Interviewer: What is the target, and where does the binder sit?

Designer: It is ribosome-binding factor A from Prochlorococcus marinus. An 80-residue helical minibinder lays its second and third helices across a site formed by strands, loops and helices from both ends of the target chain. All structures and binding effects here are computed, not measured.

Interviewer: The target sequence is: MANSRRVEKLAALLKREISELLVNGIRDERIHQAMITITSVEVSGDLQHARIFISLFGEEKKKDQVLVGLEEAKGFIRAELARRLQMRRSPELVFKIDKGMTKGPEVLDLLNALELERKSKDL

The starting binder, our first template, is: STEEMLETIGAGLDEIEKLIEENPEVYDPEFVEIVKLLRLRYNIMVEYGASEELIEDLLDMTLHAFHYARYLLKQAEANQ

The predicted pose of the binder on its target:
Amino acid sequence: MANSRRVEKLAALLKREISELLVNGIRDERIHQAMITITSVEVSGDLQHARIFISLFGEEKKKDQVLVGLEEAKGFIRAELARRLQMRRSPELVFKIDKGMTKGPEVLDLLNALELERKSKDL
Amino acid sequence: STEEMLETIGAGLDEIEKLIEENPEVYDPEFVEIVKLLRLRYNIMVEYGASEELIEDLLDMTLHAFHYARYLLKQAEANQ
């Protein structure tokens, strides 16, 4: 029905499949030199381009090597995505570092949950 | 299923925590704190429930943390 629903569905599928590939699907040791978290995926309205926002934890010098490994793995990642999602051609990928969103959102979520628990017990 | 994901998260956290306990010199305090926060979030989700999306996010973070923990151990062993 709506194009935005297809965009959202593809973004969710890309996030899941790319995360799995980064854990077990790529042999380039450079990619494993930092803890990688995919924070969000943005898919264009025509479904042909995707921006993959990532957060990296680790040594700063190692993060550069992770980025190089990701850029060199783009072709493999696109081929695997096409196979796993049964697409003739997967979207073109652009990896973006989310420097302002390292551990913040997850830590804030946990702290907020703890704060709500404490307040409900006090009430 | 969300039950299977939660079981996987718990098992993954158990393995990471075992690696840290057995190899304290490998894991700096900042990484240990991340793992403690993942465990805390897991405990909250088990007790109060959570959306499938939130559980999937925690699963992803746990698996990546486990993979990174093993990478650090391999590096430490290679440098012996």

Each mutant is compared with the template, the best design so far. Does the Leu37 to Val mutant hold the target more tightly?

Designer: Seemingly not; its predicted grip stays similar. Leu37, in the binder's second helix, rests against target Val107 and Leu110. The shorter valine only grazes Val107, and the binder shifts position. Leucine's full reach appears dispensable, but with nothing gained, it stays.

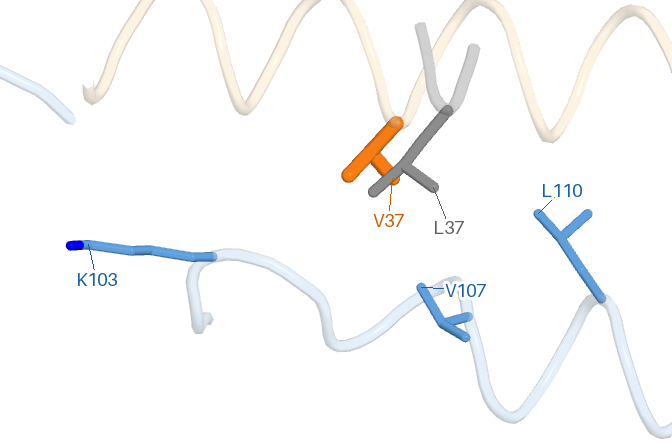
Leu37 to Val, with the old side chain in gray, the new one in orange, and target Lys103, Val107 and Leu110 in blue. Here and below, any dashes link polar atoms that lie close in one sampled model; the text goes by what most predictions agree on, which may be fewer bonds.

Interviewer: Is binding preserved with Leu37 to Glu plus Ala65 to Leu?

Designer: No, it's predicted to fall sharply. In the template, Leu37 meets hydrophobic target side chains, while Ala65, in the third helix, sits against target Met35. The mutant has no reliable placement. Burying a charge could be costly, and so could crowding the methionine, but the effects can't be separated.

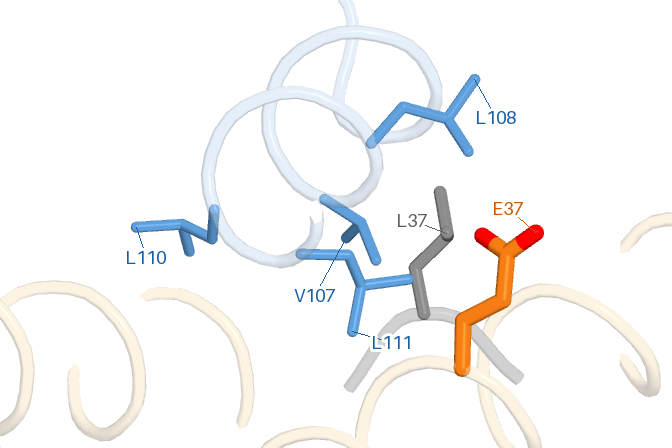
Leu37 to Glu, with target Val107, Leu108, Leu110 and Leu111.

Interviewer: Evaluate Ile34 to Tyr with Asp60 to Asn: better binder, worse binder, or equivalent?

Designer: Equivalent, by prediction. Binder position 34 keeps target Met35 but trades Phe57 for Gly104, and Asn60 settles against target Ser19, which the aspartate only brushed. The binder shifts, bringing its Arg41 onto target Pro105 while its Glu30 loses a salt bridge to target Lys103. Gains and losses may cancel.

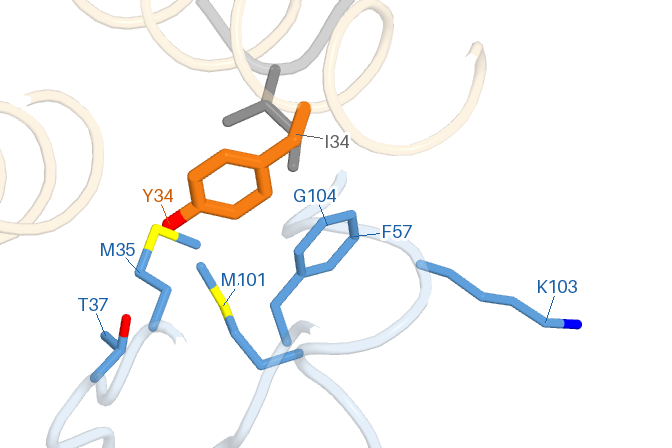
Ile34 to Tyr, with target Met35, Phe57, Lys103 and Gly104.

Interviewer: Does the Met61 to Tyr mutant hold on more tightly?

Designer: Seemingly not; the modelled grip is much the same. Met61, in the third helix, lies against target Glu106. Tyrosine keeps that contact, adds a hydrogen bond to it and reaches target Thr37. A hydrogen bond that replaces bonds to water often gains little, which may apply here.

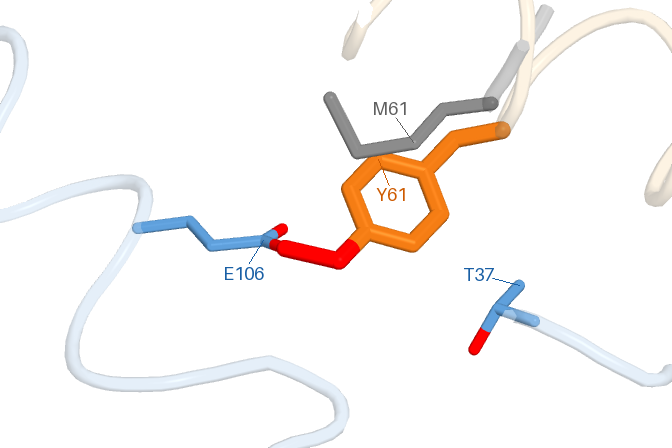
Met61 to Tyr, with target Thr37 and Glu106.

Interviewer: Is binding preserved with Phe31 to Val?

Designer: No, predicted binding is reduced. Phe31, in the second helix, leans on target Phe57, and with valine no dependable complex emerges. A small branched side chain probably can't replace the broad contact between aromatic rings.

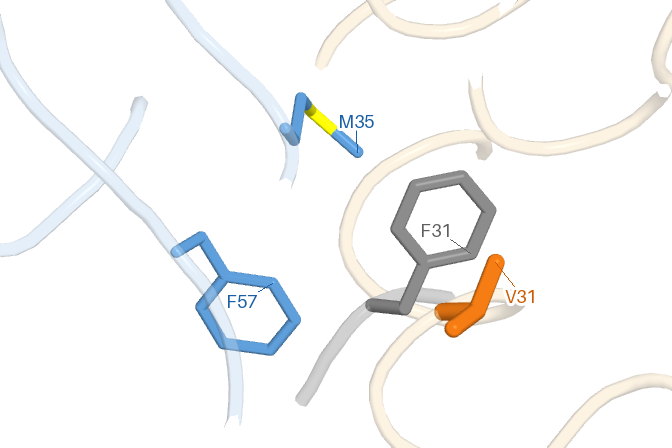
Phe31 to Val, with target Met35 and Phe57.

Interviewer: And Phe31 to Ile: better, worse, or equivalent?

Designer: A worse binder in the predictions, again without a trustworthy placement. Isoleucine is larger than valine and very hydrophobic, so greasiness alone seems insufficient. Both mutants suggest that target Phe57 favors the ring's reach or flat shape.

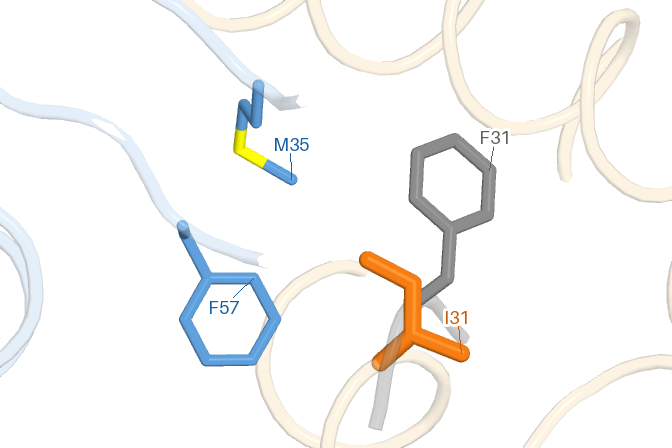
Phe31 to Ile, with target Met35 and Phe57.

Interviewer: Does combining Glu30 to Arg, Ile44 to Val and Tyr71 to Arg tighten the hold?

Designer: Seemingly not; the computed grip loosens. In the template, Glu30 touches target Phe57 and pairs with Lys103, Ile44 meets target Leu114, and Tyr71 lies against target His32 and Gln33, hydrogen bonding to the latter. The mutant's placement is uncertain. Charge repulsion, shorter reach or the missing ring could each contribute.

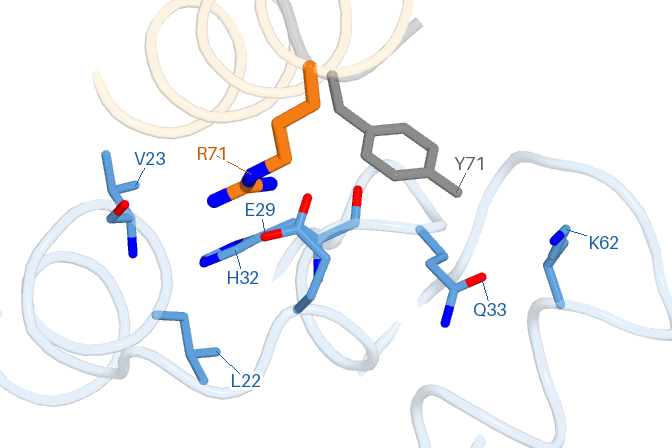
Tyr71 to Arg, laid onto the template's pose, with target His32, Gln33 and Lys62.

Interviewer: Is binding preserved with Arg41 to Glu and Asp57 to Glu?

Designer: Yes, essentially preserved in the model. Binder position 41 touches target Leu110 with either charge, suggesting that the side chain's carbons make that contact. At binder position 57, glutamate maintains aspartate's salt bridge to target Lys15. The template is still the starting design.

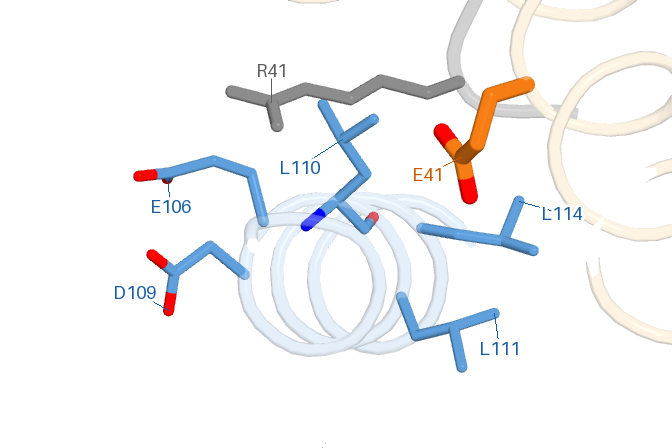
Arg41 to Glu, with target Glu106, Asp109 and Leu110.

Interviewer: Evaluate Glu30 to Leu: better, worse, or equivalent?

Designer: Worse, by prediction, with no clear bound arrangement. Leucine could in principle cover target Phe57, but it can't form glutamate's salt bridge with target Lys103. Losing that pairing is a plausible cause, and it fits the earlier mutant carrying arginine here.

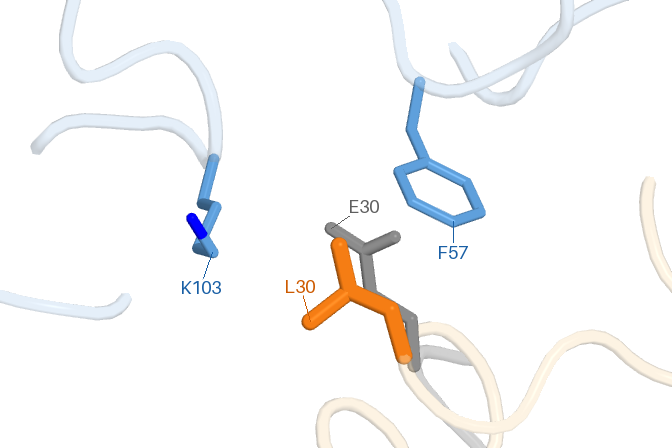
Glu30 to Leu, with target Phe57 and Lys103.

Interviewer: Does the Asp60 to Phe mutant hold on more tightly?

Designer: Seemingly yes, and the predicted gain is large. The aspartate, in the third helix, hardly reached target Ser19. Phenylalanine lies against both Ser19 and Glu20, and binder Glu56 now meets target Arg16. The ring probably covers this helix better, while removing an acid near target Glu20. Charge removal alone seems insufficient, since the mutant containing Asn60 was level with its template.

The gain comes despite binder Leu37 leaving target Val107, and binder His64 losing hydrogen bonds to target Ser19 and the Ile36 backbone. This mutant becomes the template.

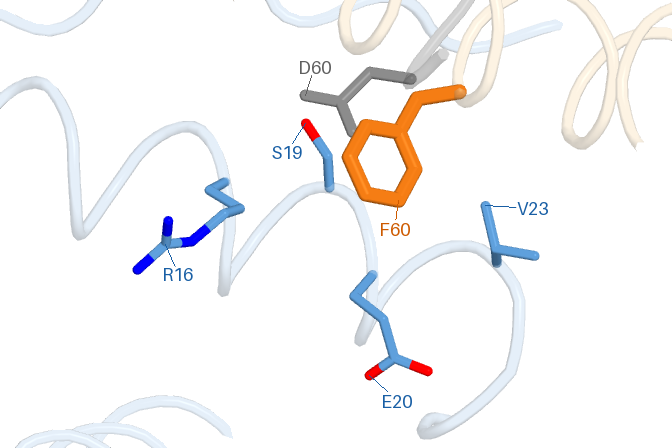
Asp60 to Phe, with target Arg16, Ser19, Glu20 and Val23.

Interviewer: Is binding preserved with Met61 to Lys and His67 to Trp?

Designer: No, it's expected to be greatly reduced. Lysine touches target Thr37, as methionine does in this template, but brings a charge into the interface. Binder His67 contacts target Val23 and His32 and hydrogen bonds to the Val23 backbone; tryptophan keeps only His32. Either the charge or the lost contacts might be responsible.

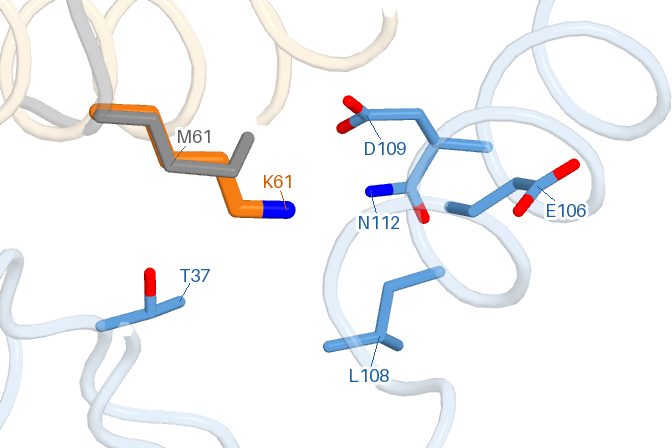
Met61 to Lys, with target Thr37, Glu106 and Leu108.

Interviewer: Evaluate His67 to Asn: better, worse, or equivalent?

Designer: A better binder, as modelled. Asparagine no longer presses against target Val23, but keeps the hydrogen bond to its backbone and the contact with target His32. Elsewhere, binder Ile34 gains target Leu108. A compact amide may supply that bond more comfortably than a ring. Asn67 joins Phe60 in the template.

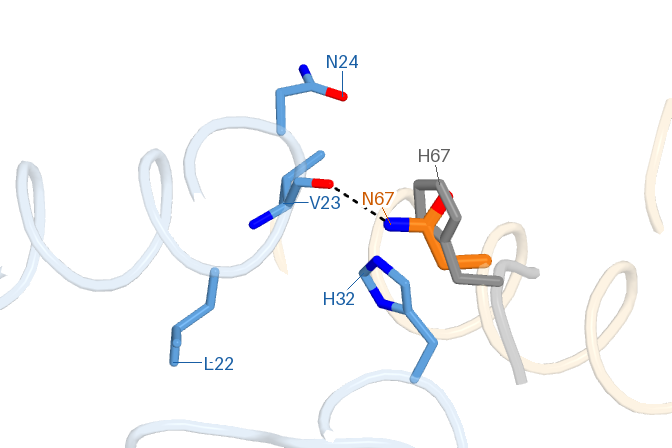
His67 to Asn, with target Leu22, Val23, Asn24 and His32.

Interviewer: Does Lys74 to Asn give a tighter hold?

Designer: Seemingly not; the predicted grip stays similar. Lys74, late in the third helix, only skims target Glu29, and asparagine makes no lasting contact. Binder Ile34 also loses target Leu108. Neither contact appears to matter much, and the template stands.

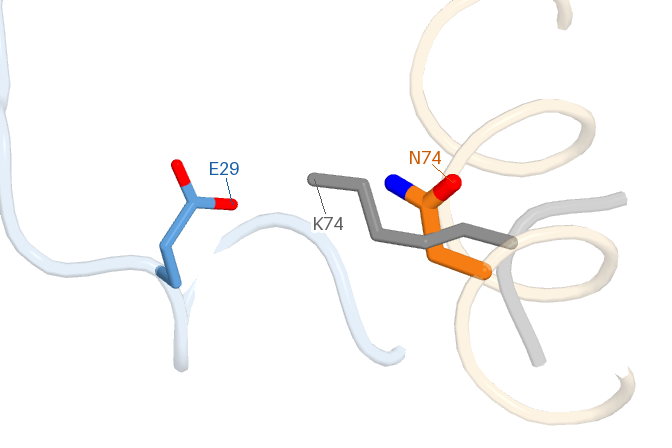
Lys74 to Asn, with target Glu29.

Interviewer: Is binding preserved with Leu54 to Thr?

Designer: Yes, essentially preserved, by prediction. Leu54, early in the third helix, scarcely reaches target Glu115, and the smaller, more polar threonine has no stable partner. There seems to be little to lose in this template, which keeps its leucine.

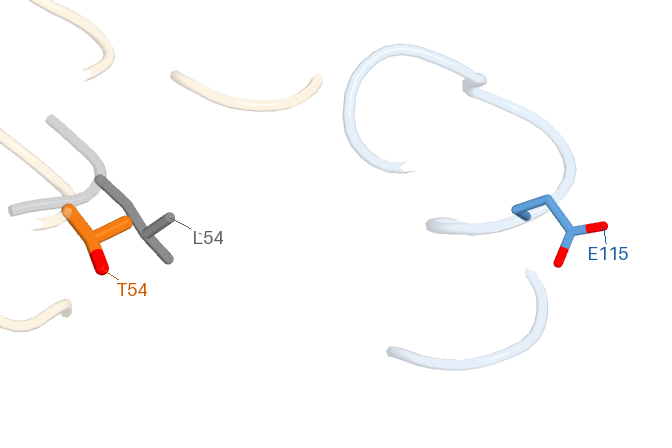
Leu54 to Thr, with target Glu115.

Interviewer: Evaluate Arg41 to Ala with Gln75 to Glu: better, worse, or equivalent?

Designer: Better, in the predictions. In this template Arg41 touches target Leu111, hydrogen bonds to Asn112 and forms a salt bridge with Glu115. Alanine keeps only Leu111, but binder Leu37 and Leu38 now meet target Val107, and binder Leu40 reaches target Leu111. Binder Ile34 and Met61 lose target Leu108 and Leu111, respectively.

In the third helix, Gln75 had no steady partner, whereas glutamate forms a salt bridge with target Lys62. Closer hydrophobic packing, the new charge pair or both could explain the gain. Both mutations are carried forward.

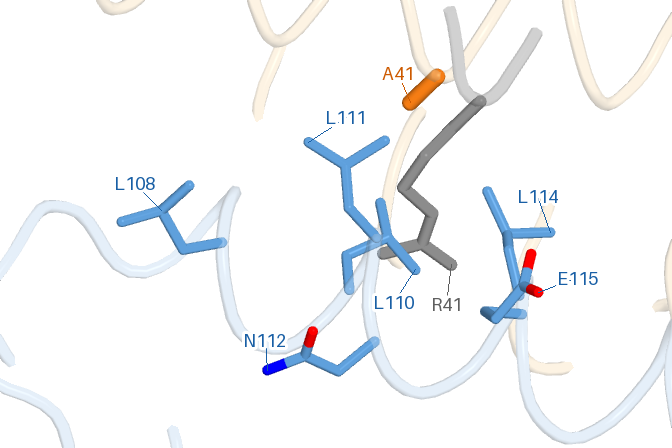
Arg41 to Ala, with target Leu111, Asn112 and Glu115.

Interviewer: Does the mutant with Glu56 to Tyr and Tyr68 to Glu hold on more tightly?

Designer: Seemingly not; its computed grip loosens drastically, and it has no convincing placement. The template's Glu56 lies against target Arg16, while its Tyr68 spreads over target Gln33, Ala34, Met35 and Phe57. Putting an acid on that largely nonpolar patch looks costly, though removing the acid beside target Arg16 may also hurt.

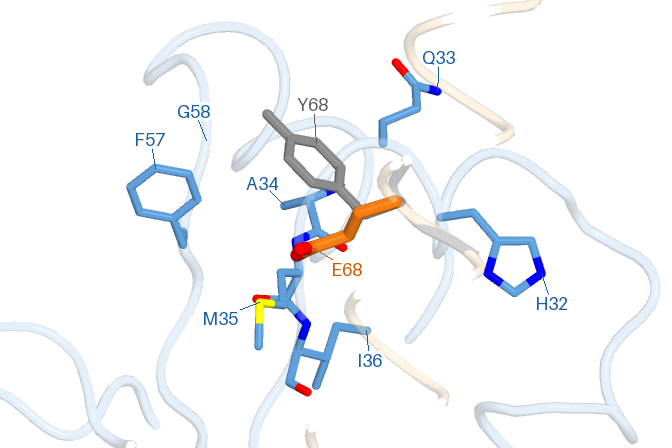
Tyr68 to Glu, laid onto the template's pose, with target Gln33, Ala34, Met35 and Phe57.

Interviewer: Is binding preserved with Met45 to Ser, His64 to Ser and Phe66 to Arg?

Designer: Preserved and improved, according to the predictions. Binder Met45 lay against target Leu110 and Leu114; serine just brushes Leu114. Binder His64 touched target Leu22, Val23 and Ile36 and bonded to the Ser19 backbone; serine instead hydrogen bonds to the backbone of Ile36, in a strand. Binder Phe66 had no steady contact, and arginine grazes target Val23 and Asn24.

Smaller side chains might let the helices seat better, but these contacts don't clearly explain the gain, and no single mutation can take credit. All three are kept.

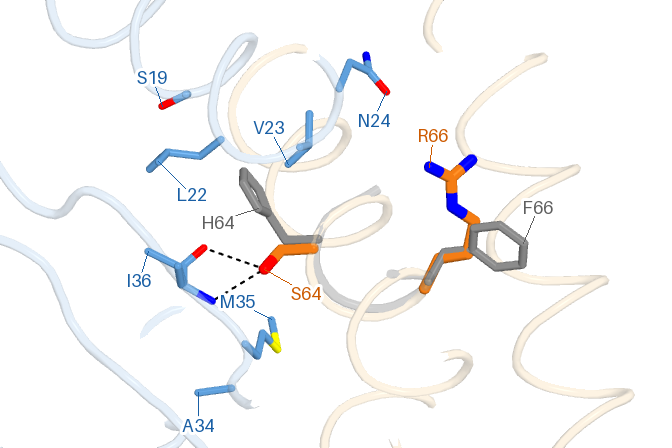
His64 to Ser and Phe66 to Arg, with target Ser19, Val23, Asn24 and Ile36.

Interviewer: Which design is best overall?

Designer: That one, which is predicted to bind far better than the start. It carries Arg41 to Ala, Met45 to Ser, Asp60 to Phe, His64 to Ser, Phe66 to Arg, His67 to Asn and Gln75 to Glu. Its sequence is: STEEMLETIGAGLDEIEKLIEENPEVYDPEFVEIVKLLRLAYNISVEYGASEELIEDLLFMTLSARNYARYLLKEAEANQ

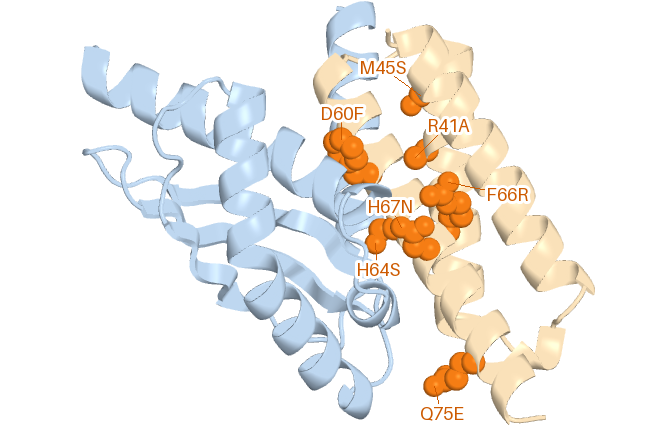
The whole final complex, with the target in pale blue, the binder in pale orange and side chains that differ from the start as orange spheres.

Interviewer: What does this target want from a binder?

Designer: The predictions favor aromatic rings at binder position 31, against target Phe57, and at 60, along the target helix bearing Ser19 and Glu20. At 67 they favor a compact hydrogen bond donor for the target's Val23 backbone. Glutamate is preferred to leucine at 30, although its salt bridge is absent from the final complex. Single mutations support all of these.

Combined mutations give softer support to binder Tyr68 and Tyr71 over the target stretch from His32 to Met35, small residues at 41, 64 and 65, and an acid at 75 facing target Lys62. The final model also pairs binder Asp57 with target Lys15, and sets binder leucines and Met61 against the target helix carrying Val107, Leu110 and Leu111.

The predictions argue against replacing binder Phe31 with valine or isoleucine and, less certainly, against charges at 37, 61 or 68 and extra bulk at 65 or 67.